# Substitutions in a minibinder against a GNAT-family acetyltransferase

The binder covers an exposed strand edge of its target, a GNAT-family acetyltransferase from Lactobacillaceae, together with the neighbouring helices and loops. The surface mixes aromatic and aliphatic side chains with several basic ones. All structures and outcomes here are model predictions, and none has been tested by experiment.

Target sequence: MTKSITIRPCRKSENFSEISKLYLKTWKSAYKNLLPQNLLTQLNEHTWSPQKRWQNTLIAENDLKIIGVCSFGPSRSDMFSNYGEVYSIYIDPENQHIGAGSQLLKQALNDLRQHGYHSVFLWVLYNNMPAICFYKK

Starting binder, 82 residues: EVDYFDFYDKDGDKVKVDLDNGTLIKIKRDGDKRKRITFRAAILFDFDDDGTVTAVVVKIVEEEDDNGKRTIVIITLSLSSN

The two are predicted to dock like this:
């Protein structure tokens, strides 16, 4: 039971400050070798507005702590106009490799398939090989 | 809401990153000319009739010069599920 990860829908009254801090922490960790450090230090909790997408967001929890967030919905891209899209997956760097990212992704893809999408895409930074390798599963 | 973040790489080229879709734009200068190179990568997931998920990586490189001439290269990389 020490690795009990719960995947649930985001609530309207969620602690969005905690979610914003998670975005900041994971973004800085994920891109520290891809973007200049002075750019990364300019990011803050107000860079993202997770409360605007709470209805299309899944939460991963471990021990009542939010360790992951995934948002998804209809494609925002003309290139993939009939696709579903995973907008983002953020996993706490300290809780990576325990399966939270895979569980979030699987649930998001299943939700999109049940909404009628036959194809789904997500953008990754072009040179982000670690993220690309993660999605090979 | 995040637009582009601008910076210069080690070669002095201006680089822009769009956080919403992970787009990387490089502005290269060659004398008086400049090129706009847009780099995008996506993972495409397809469901078959029994719910099996297959995934491929798509890399898209678009180059636009000062005259508006656009060259697009699309590279699809299959992901093995062995």
């Amino acid at each position: 039971m020490t690795k009990s990860i719960t995947i649930r829908p985001c609530r309207k009254s969620e602690n969005f400050s905690e979610i914003s801090k998670l975005y900041l922490k994971t973004w800085k960790s994920a891109y520290k070798n891809l973007l200049p450090q002075n750019l990364l230090t300019q990011l803050n909790e107000h860079t993202w507005s997770p409360q605007k997408r709470w209805q299309n967001t899944l939460i991963a929890e471990n021990d009542l702590k939010i360790i992951g967030v995934c948002s998804f919905g209809p494609s925002r891209s003309d290139m993939f106009s009939n696709y579903g899209e995973v907008y983002s997956i953020y996993i706490d760097p300290e809780n990576q490799h325990i399966g939270a990212g895979s569980q979030l992704l699987k649930q998001a893809l299943n939700d999109l398939r049940q909404h009628g999408y036959h194809s789904v895409f997500l953008w990754v930074l072009y040179n982000n090989m670690p993220a690309i390798c993660f999605y090979k599963k | 809401e995040v637009d582009y973040f601008d910076f210069y790489d080690k070669d002095g080229d201006k680089v822009k990153v769009d956080l919403d879709n992970g787009t990387l734009i490089k502005i290269k200068r060659d004398g008086d000319k400049r090129k706009r190179i847009t780099f995008r990568a996506a993972i495409l997931f397809d469901f078959d009739d029994d719910g099996t998920v297959t995934a491929v990586v798509v890399k898209i490189v678009e180059e636009e010069d000062d005259n508006g001439k656009r060259t697009i290269v699309i590279i699809t990389l299959s992901l093995s599920s062995n």

In the starting model, the binder's fourth strand pairs with the target's through backbone hydrogen bonds from A41, I43, F45 and F47 to target V124, L122, V120 and H118, respectively. Substitutions always refer to the binder. Each step is compared with the working design, the best so far.

## Step 1: K10->D/F39->V

K10->D/F39->V makes predicted binding stronger. Position 10, in a loop, has no lasting target contact as either residue. On the fourth strand, valine rests against target Y126 as phenylalanine did, so a ring seems unnecessary there. Contacts rearrange elsewhere, with binder V17 replacing L19 against target W27, but the source of the gain is unclear. Both substitutions enter the working design.

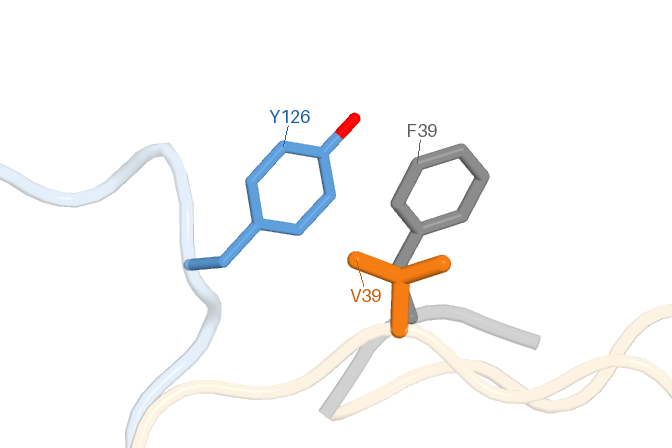
F39->V beside target Y126, with the old side chain gray, the new one orange and target residues blue. Each close-up shows one of several predicted models, with close polar atoms joined by dashes; a bond that most other predictions lack is treated as absent in the text.

## Step 2: F7->W/N21->F

When F7->W/N21->F is introduced into the working design, predicted binding is weakened. The pose shifts, and first-strand W7 keeps target P36 but exchanges L39 for L35. Loop residue F21 stays on target W123 and reaches R76, but loses the backbone hydrogen bond N21 makes to Y31. Either larger ring may be displacing the binder, and neither is kept.

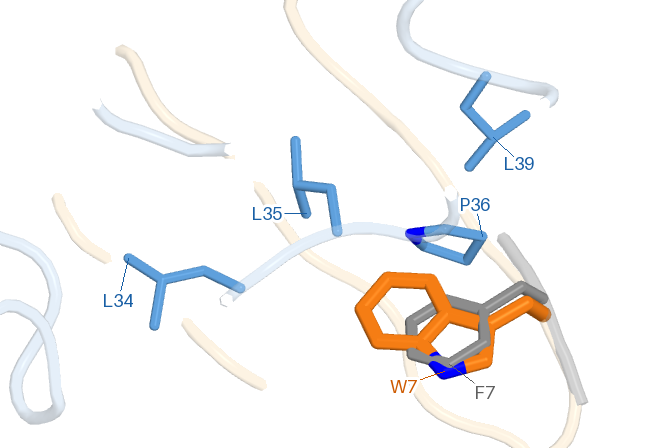
F7->W near target L34, L35, P36 and L39, with the old binder laid onto the new pose.

## Step 3: L19->V/F45->I

For L19->V/F45->I, the model expects binding to fall. The shorter V19 keeps its loop's backbone hydrogen bond to target W48 but no longer reaches T47. I45 retains target L109 and V120 while losing L105 and L122, which suggests that isoleucine underfills this hydrophobic patch. The working design is unchanged.

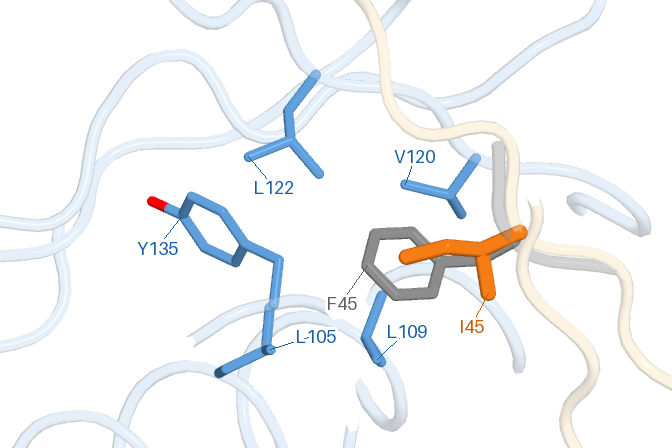
F45->I among target L105, L109, V120, L122 and Y135.

## Step 4: F5->I/F45->W

F5->I/F45->W — predicted call: better. On the first strand, I5 gives up target Q42 and L43 and keeps L39. W45 preserves the phenylalanine's contacts and extends to target F121 and Y135. Fuller coverage by the indole ring is a plausible cause, though the pairing prevents firm credit. Both substitutions are carried forward.

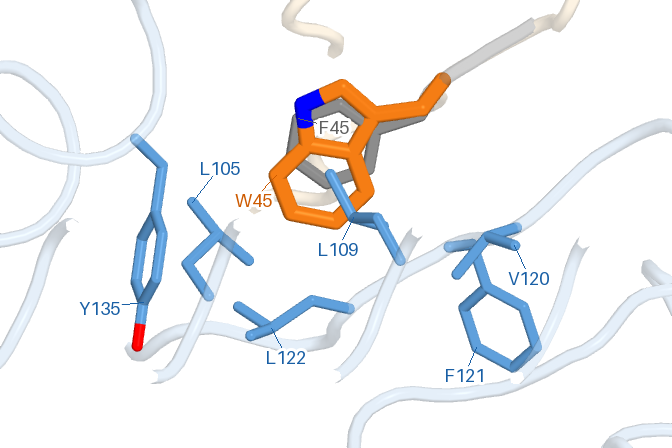
F45->W among target L105, L109, V120, F121, L122 and Y135.

## Step 5: V2->H/F47->W

Predicted consequence of V2->H/F47->W: preserved binding. Near the binder's N-terminus, histidine lies against target R76 just as valine does. W47 holds target L109, R113 and V120 and the backbone bond to H118, but stops packing against Y117 and H118. The larger ring appears tolerated without offering an advantage, and the pair is set aside.

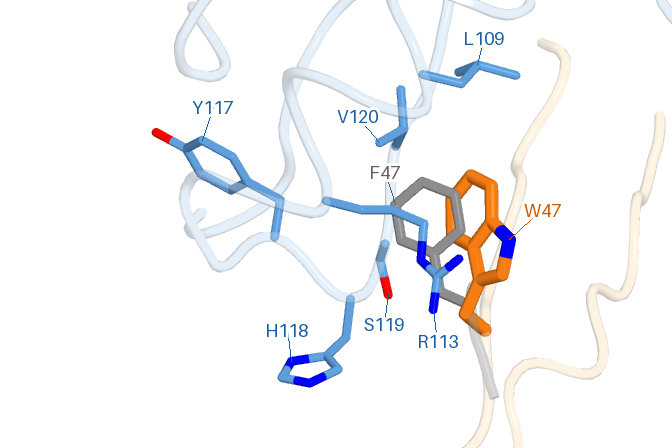
F47->W beside target L109, R113, Y117, H118 and V120.

## Step 6: D20->I/F47->W

D20->I/F47->W makes predicted binding much weaker. Loop residue D20 forms salt bridges with target R53 and R76, touches Y87 and makes a backbone hydrogen bond to Y90. Isoleucine replaces all this with a backbone bond to R76. W47 keeps most contacts and was tolerated in step 5, so the lost charge pairing is the likelier cause. Neither is adopted.

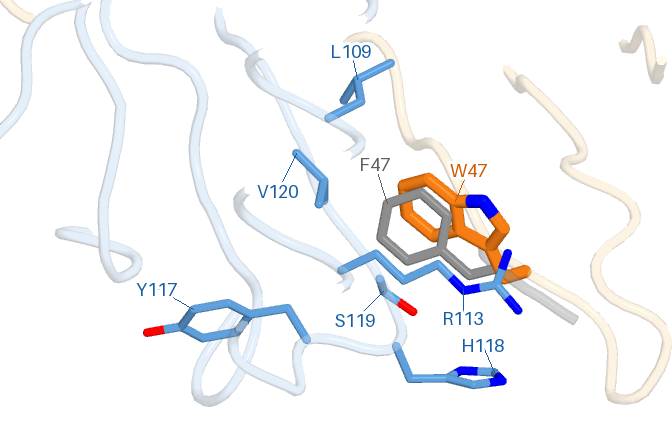
F47->W with target L109, R113, H118 and V120 nearby.

## Step 7: N21->D/I43->E

With N21->D/I43->E in the working design, predicted binding is greatly weakened. D21 loses the backbone bond to target Y31 and brings a negative charge close to target E85. E43 maintains strand pairing but gives up the isoleucine's packing against target V124 and Y135. Charge repulsion and lost hydrophobic contact could both contribute, and the pair is dropped.

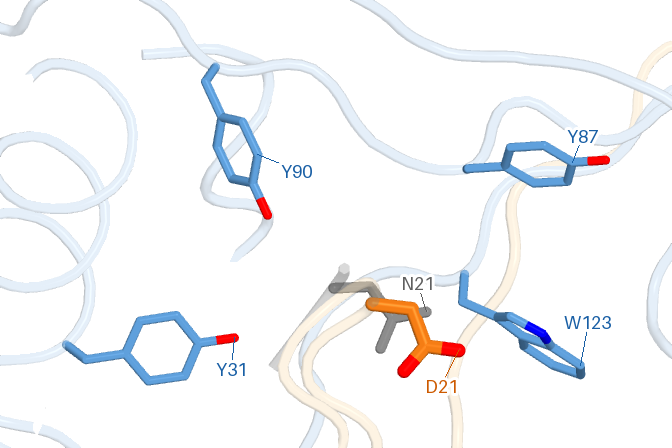
N21->D among target Y31, Y87, Y90 and W123.

## Step 8: D20->W/W45->F

For D20->W/W45->F, the model expects binding to fall. W20 lies against target R53, S71, R76 and Y87 and keeps the bond to Y90, but cannot form salt bridges. Binder D18 pairs with R76 instead, perhaps softening the loss. F45 again falls short of target F121 and Y135. The working design retains D20 and W45.

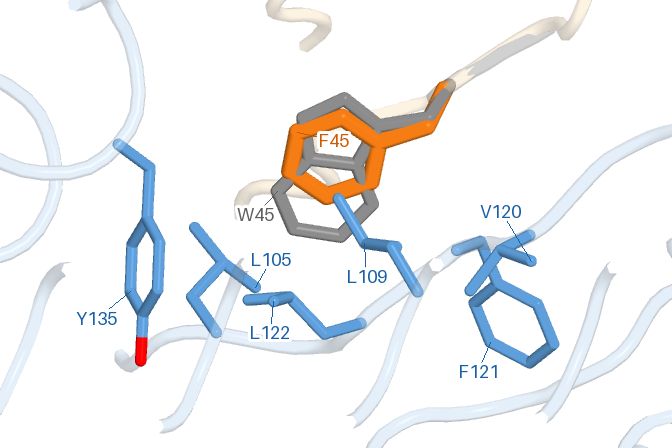
W45->F among target L105, L109, V120, F121, L122 and Y135.

## Step 9: T23->A/I43->Y

T23->A/I43->Y — predicted call: far worse. On the third strand, alanine loses the threonine's contacts with target W123 and V124 and only grazes L125. Y43 has the same partners as isoleucine, so its own contacts do not explain the drop. Its bulk might disturb the strand, since binder D46 loses its hydrogen bond to target S119. Both are discarded.

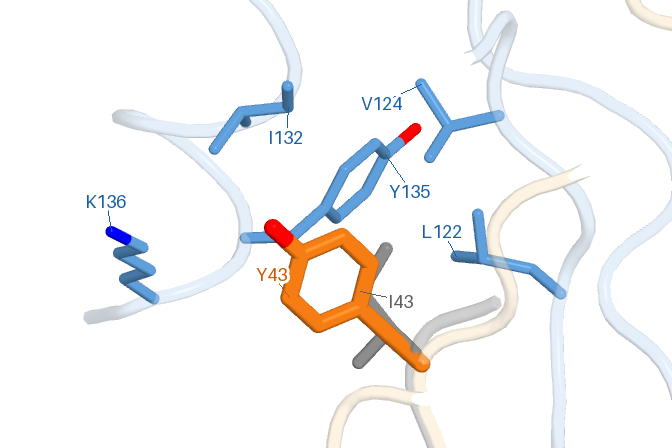
I43->Y near target L122, V124, I132, Y135 and K136.

## Step 10: D20->P/T23->V

Predicted consequence of D20->P/T23->V: greatly weakened binding. Proline, which lacks both a charge and a backbone NH, merely brushes target R76 and Y87. Its neighbours L19 and N21 lose their backbone bonds to target W48 and Y31, suggesting a disturbed loop. V23 makes no lasting target contact despite being threonine's size. Neither goes forward.

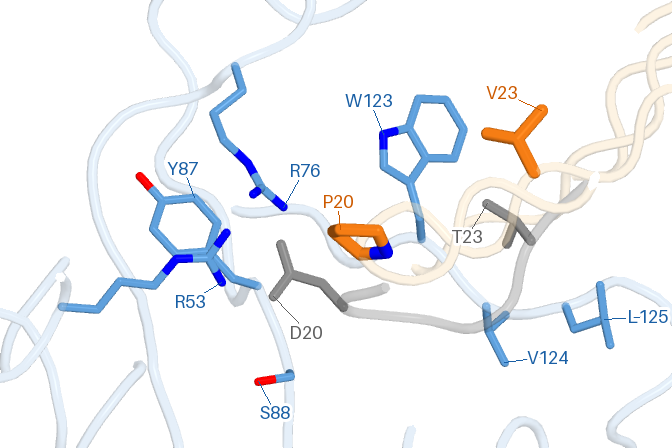
D20->P/T23->V with target R53, R76, Y87, W123 and V124.

## Step 11: I5->L/F47->W

I5->L/F47->W makes predicted binding essentially no different. Leucine meets target L39 as its isomer does, and W47 repeats its step 5 contacts with target L109, R113 and V120. Both positions seem to accept a similar hydrophobic side chain. The working design stays as it is.

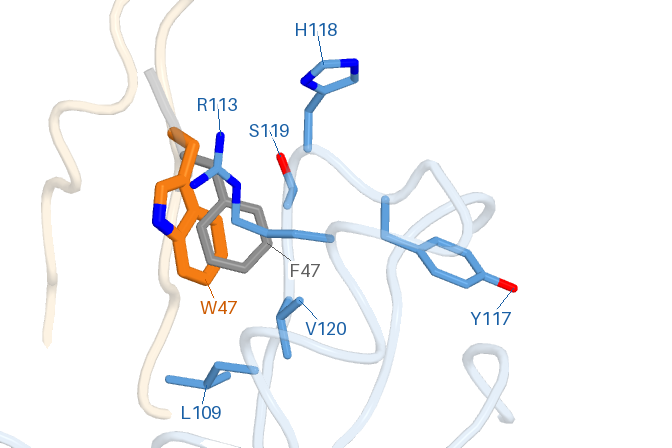
F47->W alongside target L109, R113, Y117 and V120.

## Step 12: A41->T/L44->I

When A41->T/L44->I is introduced, predicted binding is weakened. T41 keeps the backbone bond to target V124 but loses the alanine's contact with I132, while I44 touches target F80 as leucine does. Both new residues branch at the beta carbon, which may suit this paired strand poorly, although the contacts change little. They are not retained.

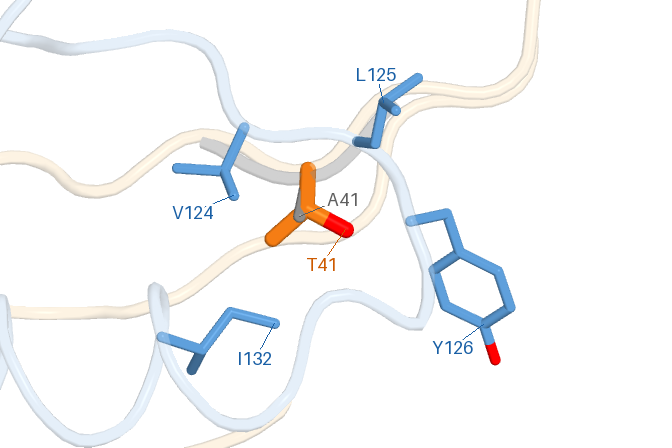
A41->T near target V124, L125, Y126 and I132.

## Step 13: A55->I/N67->D

For A55->I/N67->D, the model expects binding to rise. On the fifth strand, isoleucine reaches target K136, probably along the lysine's nonpolar stem, where alanine has no lasting contact. Loop position 67 stays off the target. Binder L44 gains target F121, while F47 stops packing against Y117, H118 and V120. The new I55 contact is the most direct explanation, though it is not isolated. Both join the working design.

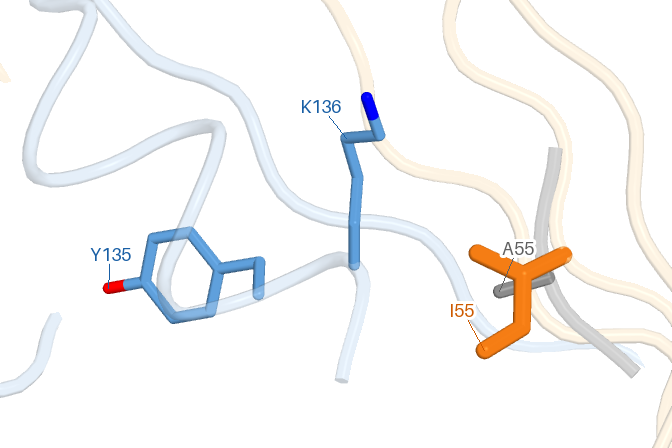
A55->I beside target Y135 and K136.

## Step 14: F7->Y/V39->D

F7->Y/V39->D — predicted call: no real difference. Y7 keeps target P36 and L39 but loses N38. D39 rests against target Y126, as valine and phenylalanine do, so this contact appears undemanding about side-chain chemistry. The working design keeps F7 and V39.

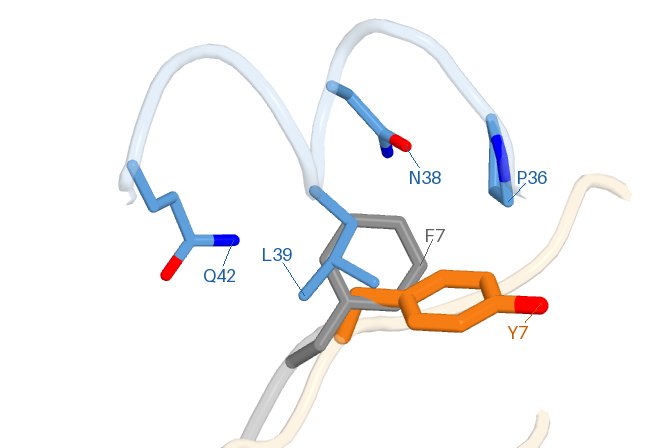
F7->Y near target P36, N38, L39 and Q42.

## Step 15: D20->S/D46->F

Predicted consequence of D20->S/D46->F: greatly weakened binding. Serine is polar but short and neutral, and it loses the salt bridges to target R53 and R76 along with the bond to Y90. F46 trades a hydrogen bond to target S119 for packing against S119 and Y83. That trade may also cost something, but the result fits the other losses of D20. The pair is dropped.

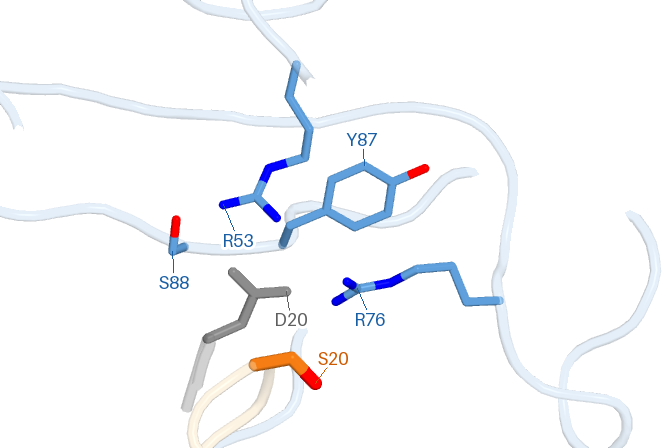
D20->S near target R53, R76, Y87 and S88.

## Step 16: W45->Q/F47->Y

W45->Q/F47->Y makes predicted binding weaker. Both backbone bonds survive, but polar Q45 loses all the tryptophan's packing, and Y47 keeps target R113 while losing L109. Strand pairing alone apparently cannot make up for uncovering the hydrophobic patch. Neither substitution is kept.

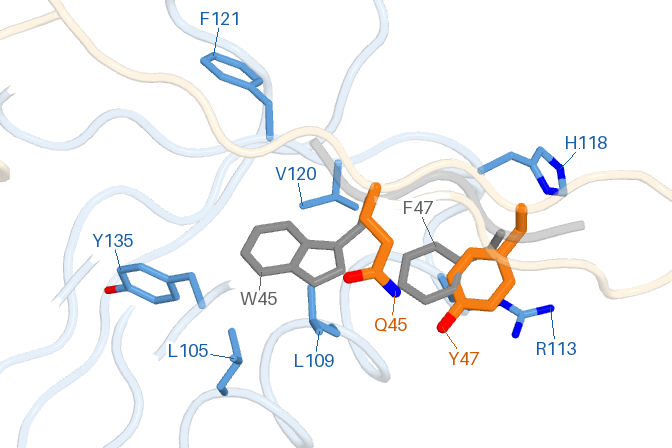
W45->Q/F47->Y with target L105, L109, R113, V120, F121 and Y135.

## Step 17: R40->M/A41->W

When R40->M/A41->W is introduced into the working design, predicted binding is weakened. M40 lies on target W123 as arginine does. W41 spreads across target V124, Y126, N127, N128, M129 and I132, while binder E1, F7 and L44 lose contacts with target R76, N38 and F121, respectively. The large ring may gain local contact at the expense of the overall fit. Both are set aside.

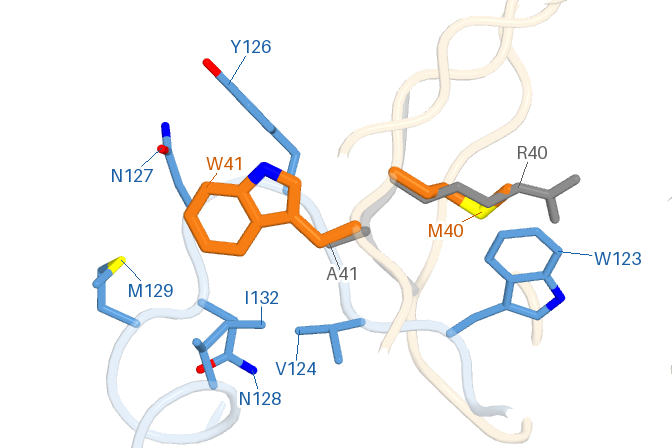
R40->M/A41->W with target W123, V124, Y126, N127, M129 and I132.

## The final design and the target's preferences

The best design is the one from step 13, carrying F5->I/K10->D/F39->V/F45->W/A55->I/N67->D. It is predicted to bind far better than the starting binder, and the model is confident in its interface.

Final binder: EVDYIDFYDDDGDKVKVDLDNGTLIKIKRDGDKRKRITVRAAILWDFDDDGTVTIVVVKIVEEEDDDGKRTIVIITLSLSSN

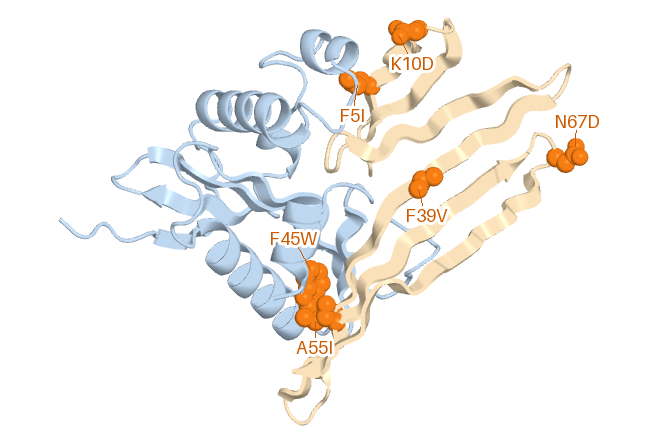
The whole final complex, with the target pale blue, the binder pale orange and side chains that differ from the start as orange spheres.

Because every step changes two residues, preferences at single positions are inferences. The predictions favor a binder strand paired along target H118 to V124, with a small alanine at binder position 41, isoleucine at 43, tryptophan at 45 over the patch around target L105, L109 and Y135, and phenylalanine or tryptophan at 47. They also favor aspartate at binder position 20 to pair with target R53 and R76, since every variant without it fares worse. N21, T23 and D46 appear worth keeping, and isoleucine at 55 adds contact with target K136. Binder positions 2, 5 and 39 look more permissive.

The predictions argue against a neutral residue at binder position 20, an acid at 21 near target E85, charge or a bulky ring at 43, and a smaller or polar side chain at 45. Extra bulk is favored only where there seems to be room for it, as at 45 and 55, and not at 41.